Interviewer: The target is the probable GTP-binding protein EngB from Syntrophomonas wolfei subsp. wolfei: MELKIKKAELEGIYVDINQLPVGNIPEIALAGRSNVGKSSLINKICNRKNLAKSSSTPGKTRTINYYLINDQWFMVDLPGYGYARVSREEKARWKKMVEAYLSQREQLRGVIQLLDIRHEPGENDILMKDWLLHLQIPVLVVATKADKLSRGARMKHIAIIRKTLDLPEMPLVFSAQSGDGVEELKAALAELL

The starting minibinder is: MDEEDEFEARVRAFYDAVMAGELTDEEARRILHRIFLRYPLAAYYDGEAADQYGALYRRFRPR

Computed backbone of the complex, before any changes:
């Protein structure tokens, strides 16, 4: 089954879970370290250049960003984990917001957890995956930036990722730069919806 | 005391007990699991205690 994305729009930028869209529209969220390539993935699969943007203002409040796809489902960009220069209060607010989102949002159909294919998963990646498993949320692991590795090196690295995260299946190999994995990712999204 | 302070104190005590050889592997796994459940999304914490927790988690997490 193939997902065709004909329309994608920024629906909203939210700082509190009480602001999120009301209703039962299905949601798929993206999780990962800051700078892992979440915006690039969103833009690539939506065939847009500038739909998803990283914050351009230092110190700006981190948000949950909603993208309405085909007027039918939301792609949800969660704040990244594992980055520096955040006040203790701001970090606590982000954690609480993401925690509430994952535990309370009934429309959530699954989480795409992004990892940079070049690196073994860190402790934060393992903790996030295990928390999603604890909550019984379907997780699709996507190894990004595959264009940075030869095809042979990709196989070695995804095997390490699979083992480290204790995954039942190989991670999906993806590159926003080359387009590798775009159709496979769309097919996987269709299965979660 | 906020949740992060509580997390840090519990992780420090756990880390010290492990380093002192005071726990069996099974005891360590049970303590780790309790911390994991009590402090959701510890992946978002940072600092020394968070680093210690990450190392303990990698060592003792269930397989």
């Amino acid at each position: 089954m193939e997902l065709k994305i004909k329309k994608a729009e920024l629906e909203g930028i939210y700082v509190d879970i009480n602001q999120l869209p009301v209703g039962n529209i299905p949601e798929i969220a993206l999780a990962g370290r800051s700078n892992v390539g979440k915006s690039s993935l969103i833009n690539k699969i939506c065939n847009r250049k500038n739909l998803a943007k990283s914050s351009s203002t230092p110190g700006k409040t981190r948000t949950i960003n909603y993208y309405l796809i085909n007027d039918q489902w939301f792609m949800v960009d969660l704040p990244g984990y594992g980055y520096a220069r955040v006040s203790r209060e701001e970090k606590a607010r982000w954690k609480k917001m993401v925690e509430a989102y994952l535990s309370q949002r009934e429309q959530l159909r699954g989480v795409i957890q992004l990892l940079d294919i070049r690196h073994e998963p860190g402790e934060n990646d393992i903790l996030m995956k295990d928390w999603l498993l604890h909550l019984q949320i379907p997780v699709l692991v996507v190894a990004t930036k595959a264009d940075k590795l030869s095809r042979g090196a990709r196989m070695k690295h995804i095997a390490i990722i699979r083992k480290t995260l204790d995954l039942p299946e190989m991670p999906l190999v993806f590159s926003a730069q080359s387009g590798d994995g775009v159709e496979e990712l769309k097919a996987a999204l269709a299965e979660l919806l | 005391m906020d949740e992060e302070d509580e997390f840090e104190a519990r992780v420090r005590a756990f880390y010290d007990a492990v380093m002192a050889g005071e726990l069996t592997d099974e005891e360590a796994r049970r303590i780790l699991h309790r911390i994991f459940l009590r402090y959701p999304l510890a992946a978002y914490y940072d600092g020394e205690a968070a680093d210690q927790y990450g190392a303990l988690y990698r060592r003792f997490r269930p397989r």

Designer: Every structure and binding effect here is computationally predicted, not measured.

Interviewer: The first mutant combines Y44D and D46L. The binder's loop residue Tyr44 hydrogen-bonds to the target's Pro79 backbone and packs against Gly80, Tyr81, Lys95, Val98 and Met128, while our Asp46 salt-bridges to Lys91. What's the verdict?

Designer: Unfavourable, with much weaker predicted binding and no reliable pose. Losing a well-packed ring and a charge pair could each contribute.

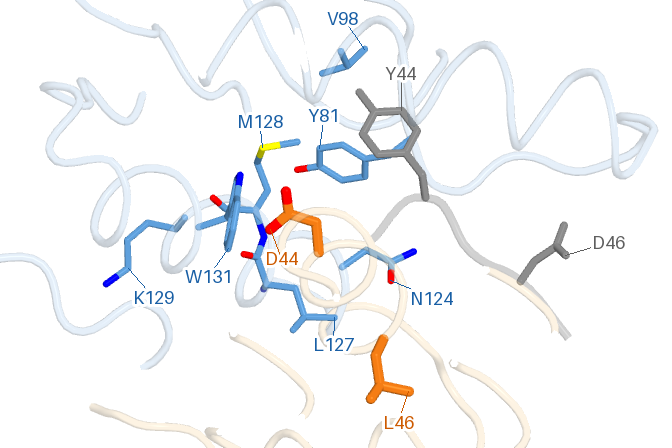
Y44D and D46L overlaid on the earlier pose near the target's Tyr81, Val98 and Met128, with old side chains gray, new ones orange and target residues blue. These views use one predicted model apiece and draw its polar contacts as dashes; the text follows the consensus of the predictions, so the two can differ.

Interviewer: Our Tyr45 rests against the target's Lys95, and Tyr53, in helix 3, against its Leu127. Which direction does binding move with Y45W plus Y53F?

Designer: Sharply downward in the prediction, with no dependable placement. Both stay aromatic, so added bulk or lost hydroxyls may matter.

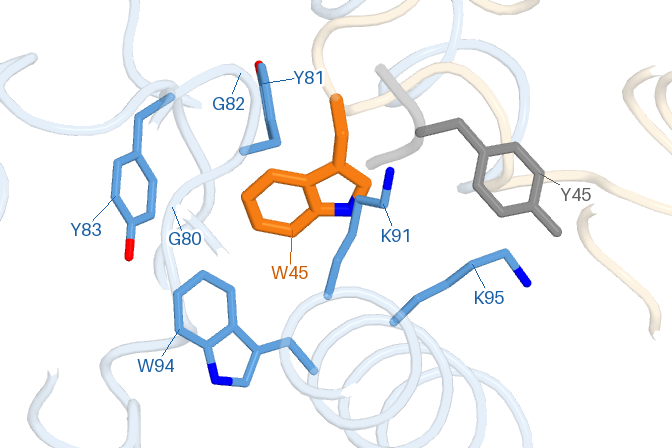
Y45W overlaid on the earlier pose near the target's Lys91, Trp94 and Lys95.

Interviewer: Our Asp5 salt-bridges to the target's Arg88. Our Arg61 pairs with its Asp130, touches Ile126 and hydrogen-bonds to the Thr164 backbone. Where does D5E with R61H stand?

Designer: Behind the starting design, as modelled. Glu5 only grazes the target's Arg88, and His61 its Ile126 and Asp130. The two lost salt bridges are a plausible cause.

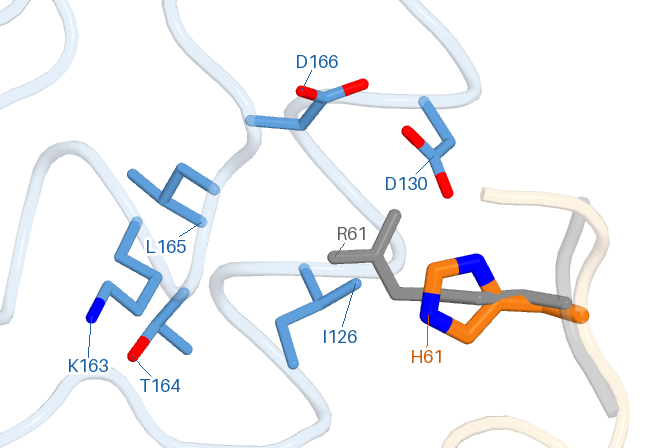
R61H near the target's Ile126, Asp130 and Thr164.

Interviewer: Our loop residue Pro40 packs against the target's Glu99 and Trp131, and its backbone hydrogen-bonds to Lys95. Claim: P40L binds better. Agree or disagree?

Designer: Disagree; it's predicted to bind far worse, and its position is uncertain. Proline's ring may hold the loop in shape.

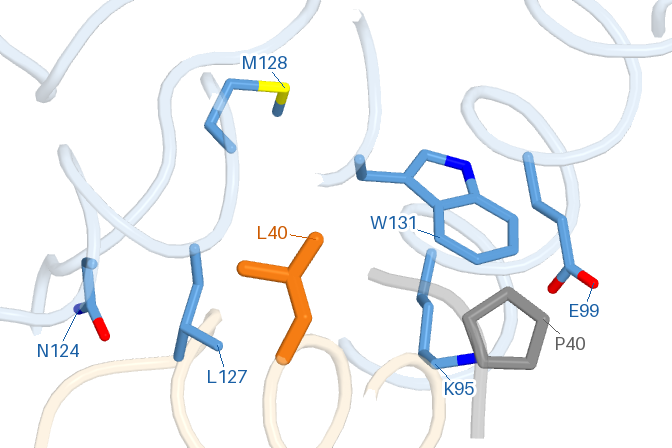
P40L overlaid on the earlier pose near the target's Lys95, Glu99 and Trp131.

Interviewer: Leu37, in our helix 2, lies against the target's His134. Should L37Q be considered a gain of binding?

Designer: No, it's a large predicted loss, without a trustworthy pose. A polar amide probably substitutes poorly for that hydrophobic contact.

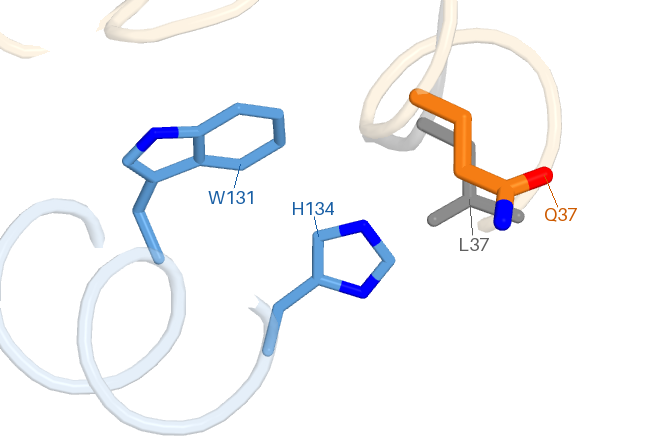
L37Q near the target's Trp131 and His134.

Interviewer: Back to our Pro40, beside the target's Glu99 and Trp131. What's the verdict on P40V?

Designer: Strongly unfavourable in the model, again with no settled pose. Valine is close to proline in size, which suggests the backbone constraint is what counts.

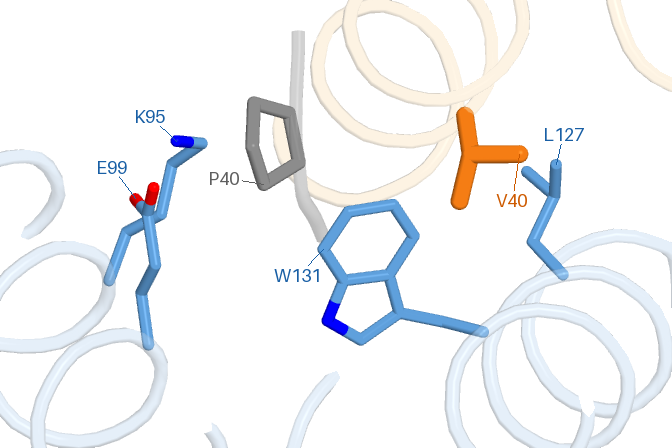
P40V overlaid on the earlier pose near the target's Glu99 and Trp131.

Interviewer: Our Glu3 pairs with the target's Lys95, though close to its Glu99, and our Arg61 pairs with its Asp130. Which way do E3G and R61I move binding?

Designer: Downward, by prediction. Neither new residue keeps a stable target contact. Both mutants replacing Arg61 fall behind, hinting that its charge and reach help, though neither isolates it.

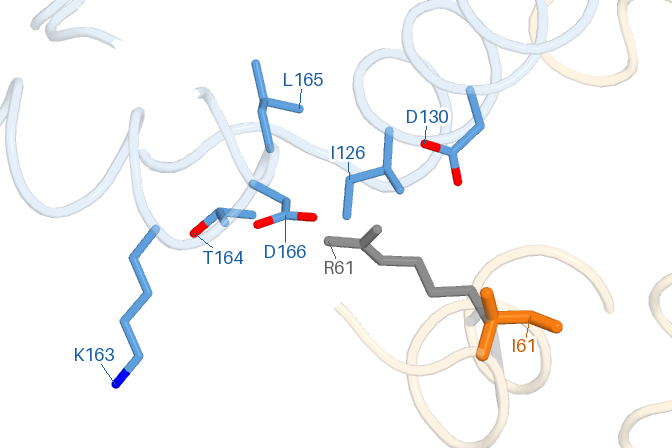
R61I near the target's Ile126, Asp130 and Thr164.

Interviewer: Phe36, in our helix 2, packs against the target's Asp130, Trp131 and His134. Where does F36M stand?

Designer: Far behind the starting design in predicted binding, with no convincing pose. Flexible methionine presumably can't replace a flat ring against this aromatic patch.

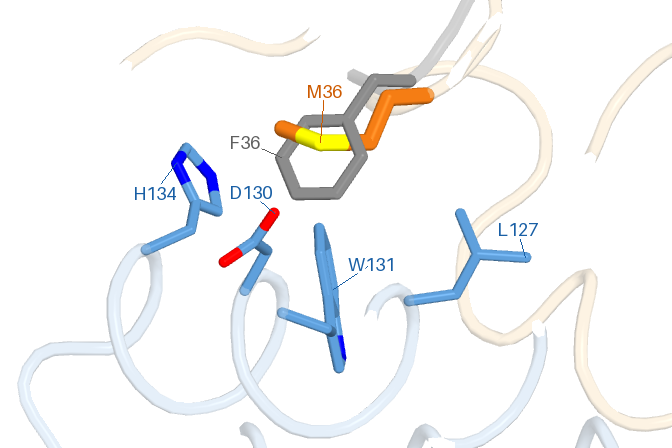
F36M near the target's Asp130, Trp131 and His134.

Interviewer: Gly54, in our helix 3, just brushes the target's Glu123. Claim: G54L is a better binder. Agree?

Designer: Disagree; it's computed to bind worse. Leu54 reaches the target's Glu123 and Leu127, but our loop loses its hydrogen bond to Asn124 and some packing on Lys95 and Met128. The bulk may nudge the binder out of position.

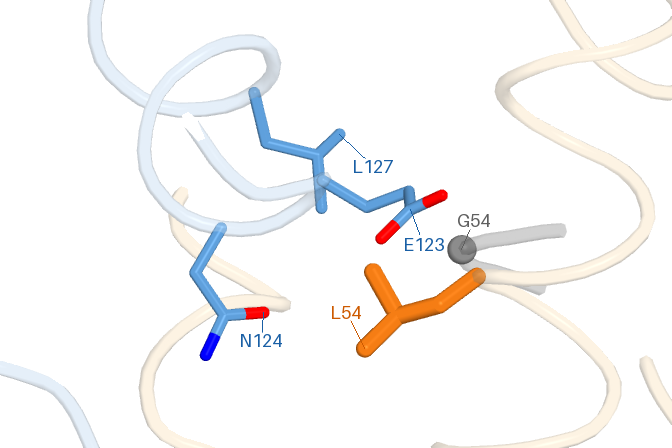
G54L near the target's Glu123, Asn124 and Leu127.

Interviewer: Our loop residue Ala42 hardly contacts the target, only skimming its Leu127. Does A42E gain binding?

Designer: No, predicted binding drops steeply and the pose is unreliable. That slight contact explains little; perhaps the loop can't accommodate a larger, charged residue.

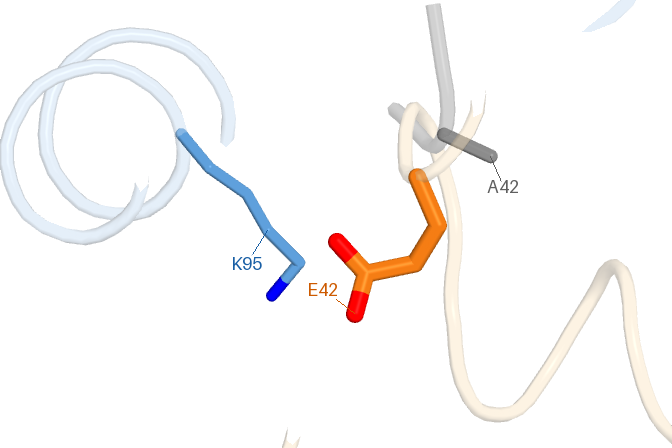
A42E near the target's Lys95.

Interviewer: Glu4, in our helix 1, salt-bridges to the target's Arg88 and Lys91. Our Ala43 touches its Asn124, with a backbone hydrogen bond. What's the verdict on E4F with A43P?

Designer: Unfavourable, with weaker expected binding. Phe4 packs against the target's Arg88, Lys91 and Ala92. Pro43 contacts Tyr81, Asn124, Leu127 and Met128 and hydrogen-bonds to the Gly82 backbone. But the salt bridges and the Asn124 hydrogen bond disappear, possibly outweighing the extra packing.

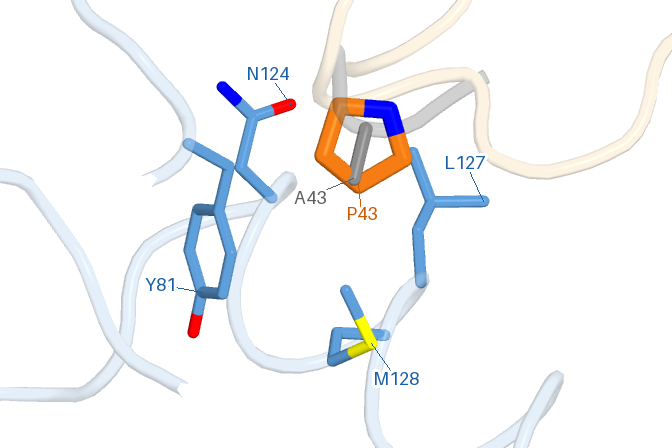
A43P near the target's Tyr81, Asn124, Leu127 and Met128.

Interviewer: Take our Glu4 again, paired with the target's Arg88 and Lys91, and our Gly54, near its Glu123. Which direction with E4R and G54R?

Designer: Downward in the model. Arg54 packs on the target's Glu123 and hydrogen-bonds to Asn124, but Arg4 puts positive charge beside Arg88. Repulsion there, or bulk at 54, could be responsible.

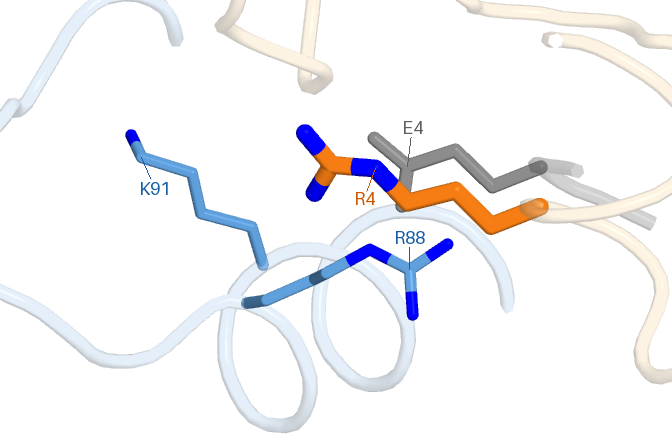
E4R near the target's Arg88 and Lys91.

Interviewer: Our Ala43 packs against only the target's Asn124. Where does A43L stand?

Designer: Ahead in predicted binding, so it becomes the best design so far. Leu43 adds the target's Tyr81, Leu127 and Met128, although our Leu41 and Tyr44 give up some packing. It seems to fill a hydrophobic pocket while, unlike proline, preserving the backbone hydrogen bond to Asn124.

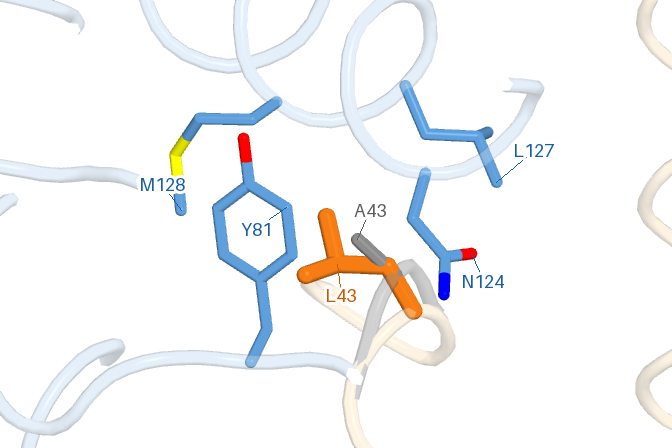
A43L near the target's Tyr81, Asn124, Leu127 and Met128.

Interviewer: In that design, our Glu4 packs and salt-bridges with the target's Arg88. Claim: adding E4L improves binding. Agree?

Designer: Disagree; it's predicted to be about equal, so Glu4 stays. Leu4 keeps the packing without the charge pair, suggesting that this salt bridge is dispensable.

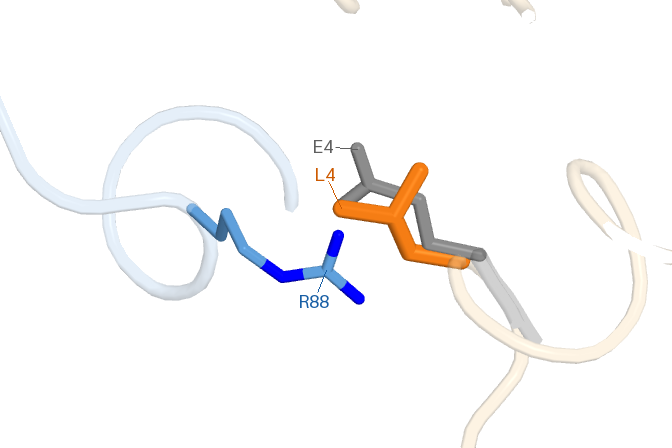
E4L near the target's Arg88.

Interviewer: Arg30 and Arg38, in our helix 2, have no lasting target contacts. Is R30E with R38E a gain of binding?

Designer: Yes, a predicted gain, and both join A43L in the best design so far. Neither glutamate holds a target contact, so contacts don't explain it. A more negative binder might suit the target's nearby lysines and arginine.

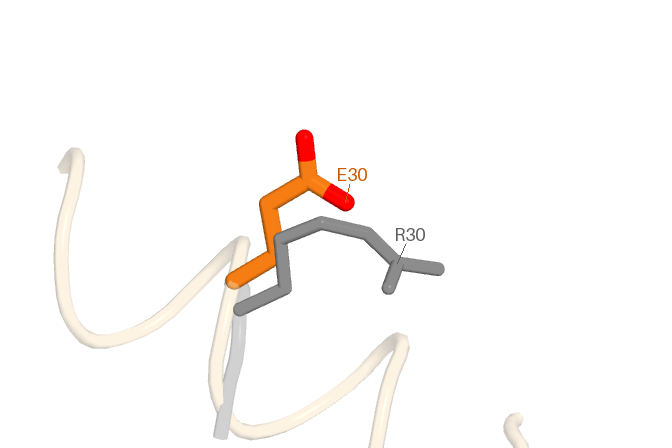
R30E, with no target residue close enough to draw.

Interviewer: Our Glu4 pairs with the target's Arg88 and Lys91, and our Tyr45 leans on its Lys95. What's the verdict on E4R with Y45A?

Designer: Very unfavourable for predicted binding. Arg4 again meets the target's positive Arg88, and Ala45 loses touch with the target. Repulsion and lost packing may both contribute.

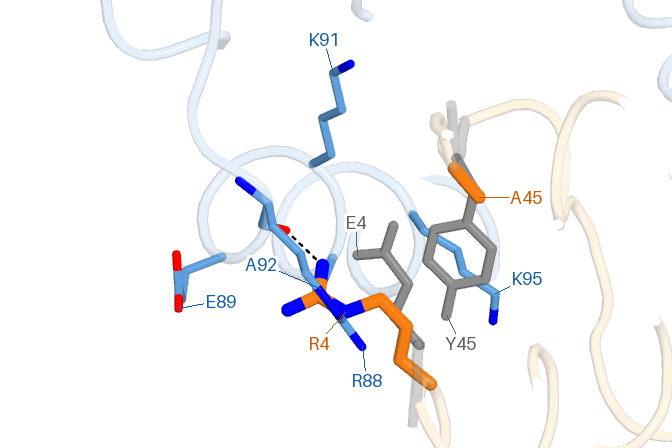
E4R and Y45A near the target's Arg88, Lys91 and Lys95.

Interviewer: Our Tyr44 hydrogen-bonds to the target's Pro79 and packs against Tyr81, Lys95 and Val98. Our Arg58 salt-bridges to its Glu123 and hydrogen-bonds to the Pro121 backbone. Which direction with Y44E and R58Q?

Designer: Steeply downward, as modelled. Glu44 shifts to the target's Arg62, Gly82, Lys91 and Trp94, while Gln58 merely grazes Ile126. The new salt bridge to Arg62 apparently can't make up for the lost ring and arginine contacts.

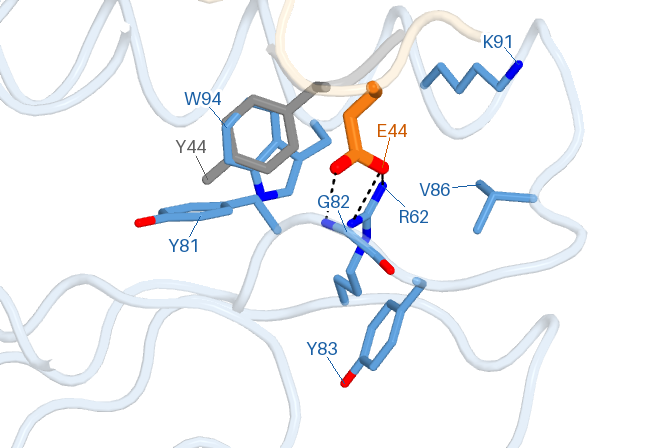
Y44E near the target's Arg62, Gly82, Lys91 and Trp94.

Interviewer: Our Glu4 still pairs with the target's Arg88 and Lys91, and our loop residue Tyr39 lightly touches its Lys95. Where does E4H with Y39H stand against the best design so far?

Designer: Ahead in predicted binding, and both are kept. His4 packs on the target's Arg88, and His39 still only brushes Lys95. Our Tyr44 gains contact with the target's Trp94, and our Tyr45 with its Ala92. The loop may sit better, but neither mutation can be credited alone.

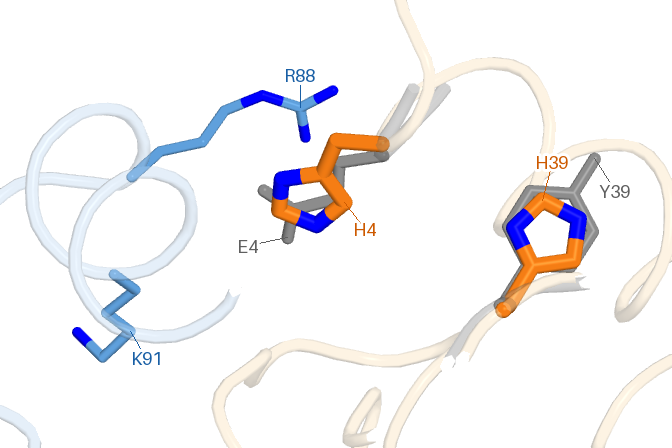
E4H and Y39H with the target's Arg88 and Lys91.

Interviewer: Which design is best overall?

Designer: The one carrying E4H, R30E, R38E, Y39H and A43L, predicted to bind far better than the start, with a confidently modelled interface: MDEHDEFEARVRAFYDAVMAGELTDEEAREILHRIFLEHPLALYYDGEAADQYGALYRRFRPR

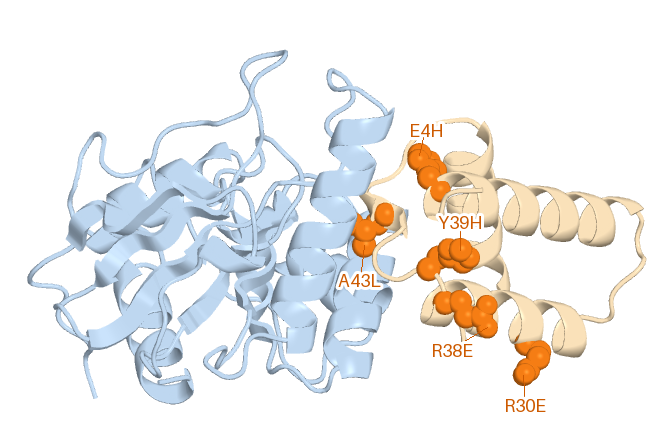
The final complex, with the target pale blue, the binder pale orange and the changed side chains as orange spheres.

Interviewer: What does this target want from a binder?

Designer: The predictions favour a shaped, largely hydrophobic loop. That means proline at binder position 40, Leu41 against the target's Val98, Met128 and Trp131, and a small Ala42. Leucine at 43 reaches the target's Tyr81, Leu127 and Met128 while keeping the Asn124 hydrogen bond. Beside the loop, our Phe36 and Leu37 cover the target's Trp131 and His134 patch.

Evidence from paired mutations, which is less certain, favours tyrosines at 44, 45 and 53, and arginines at 58 and 61 facing the target's Glu123 and Asp130. It also supports acids at 3, 5 and 46 facing the target's Lys95, Arg88 and Lys91, and glutamates at 30 and 38, outside the contact surface. Position 4 tolerates leucine or histidine.

The predictions argue against replacing Pro40, Phe36 or Leu37, bulk at 54 and glutamate at 42, and probably against acids at 44 or arginine at 4.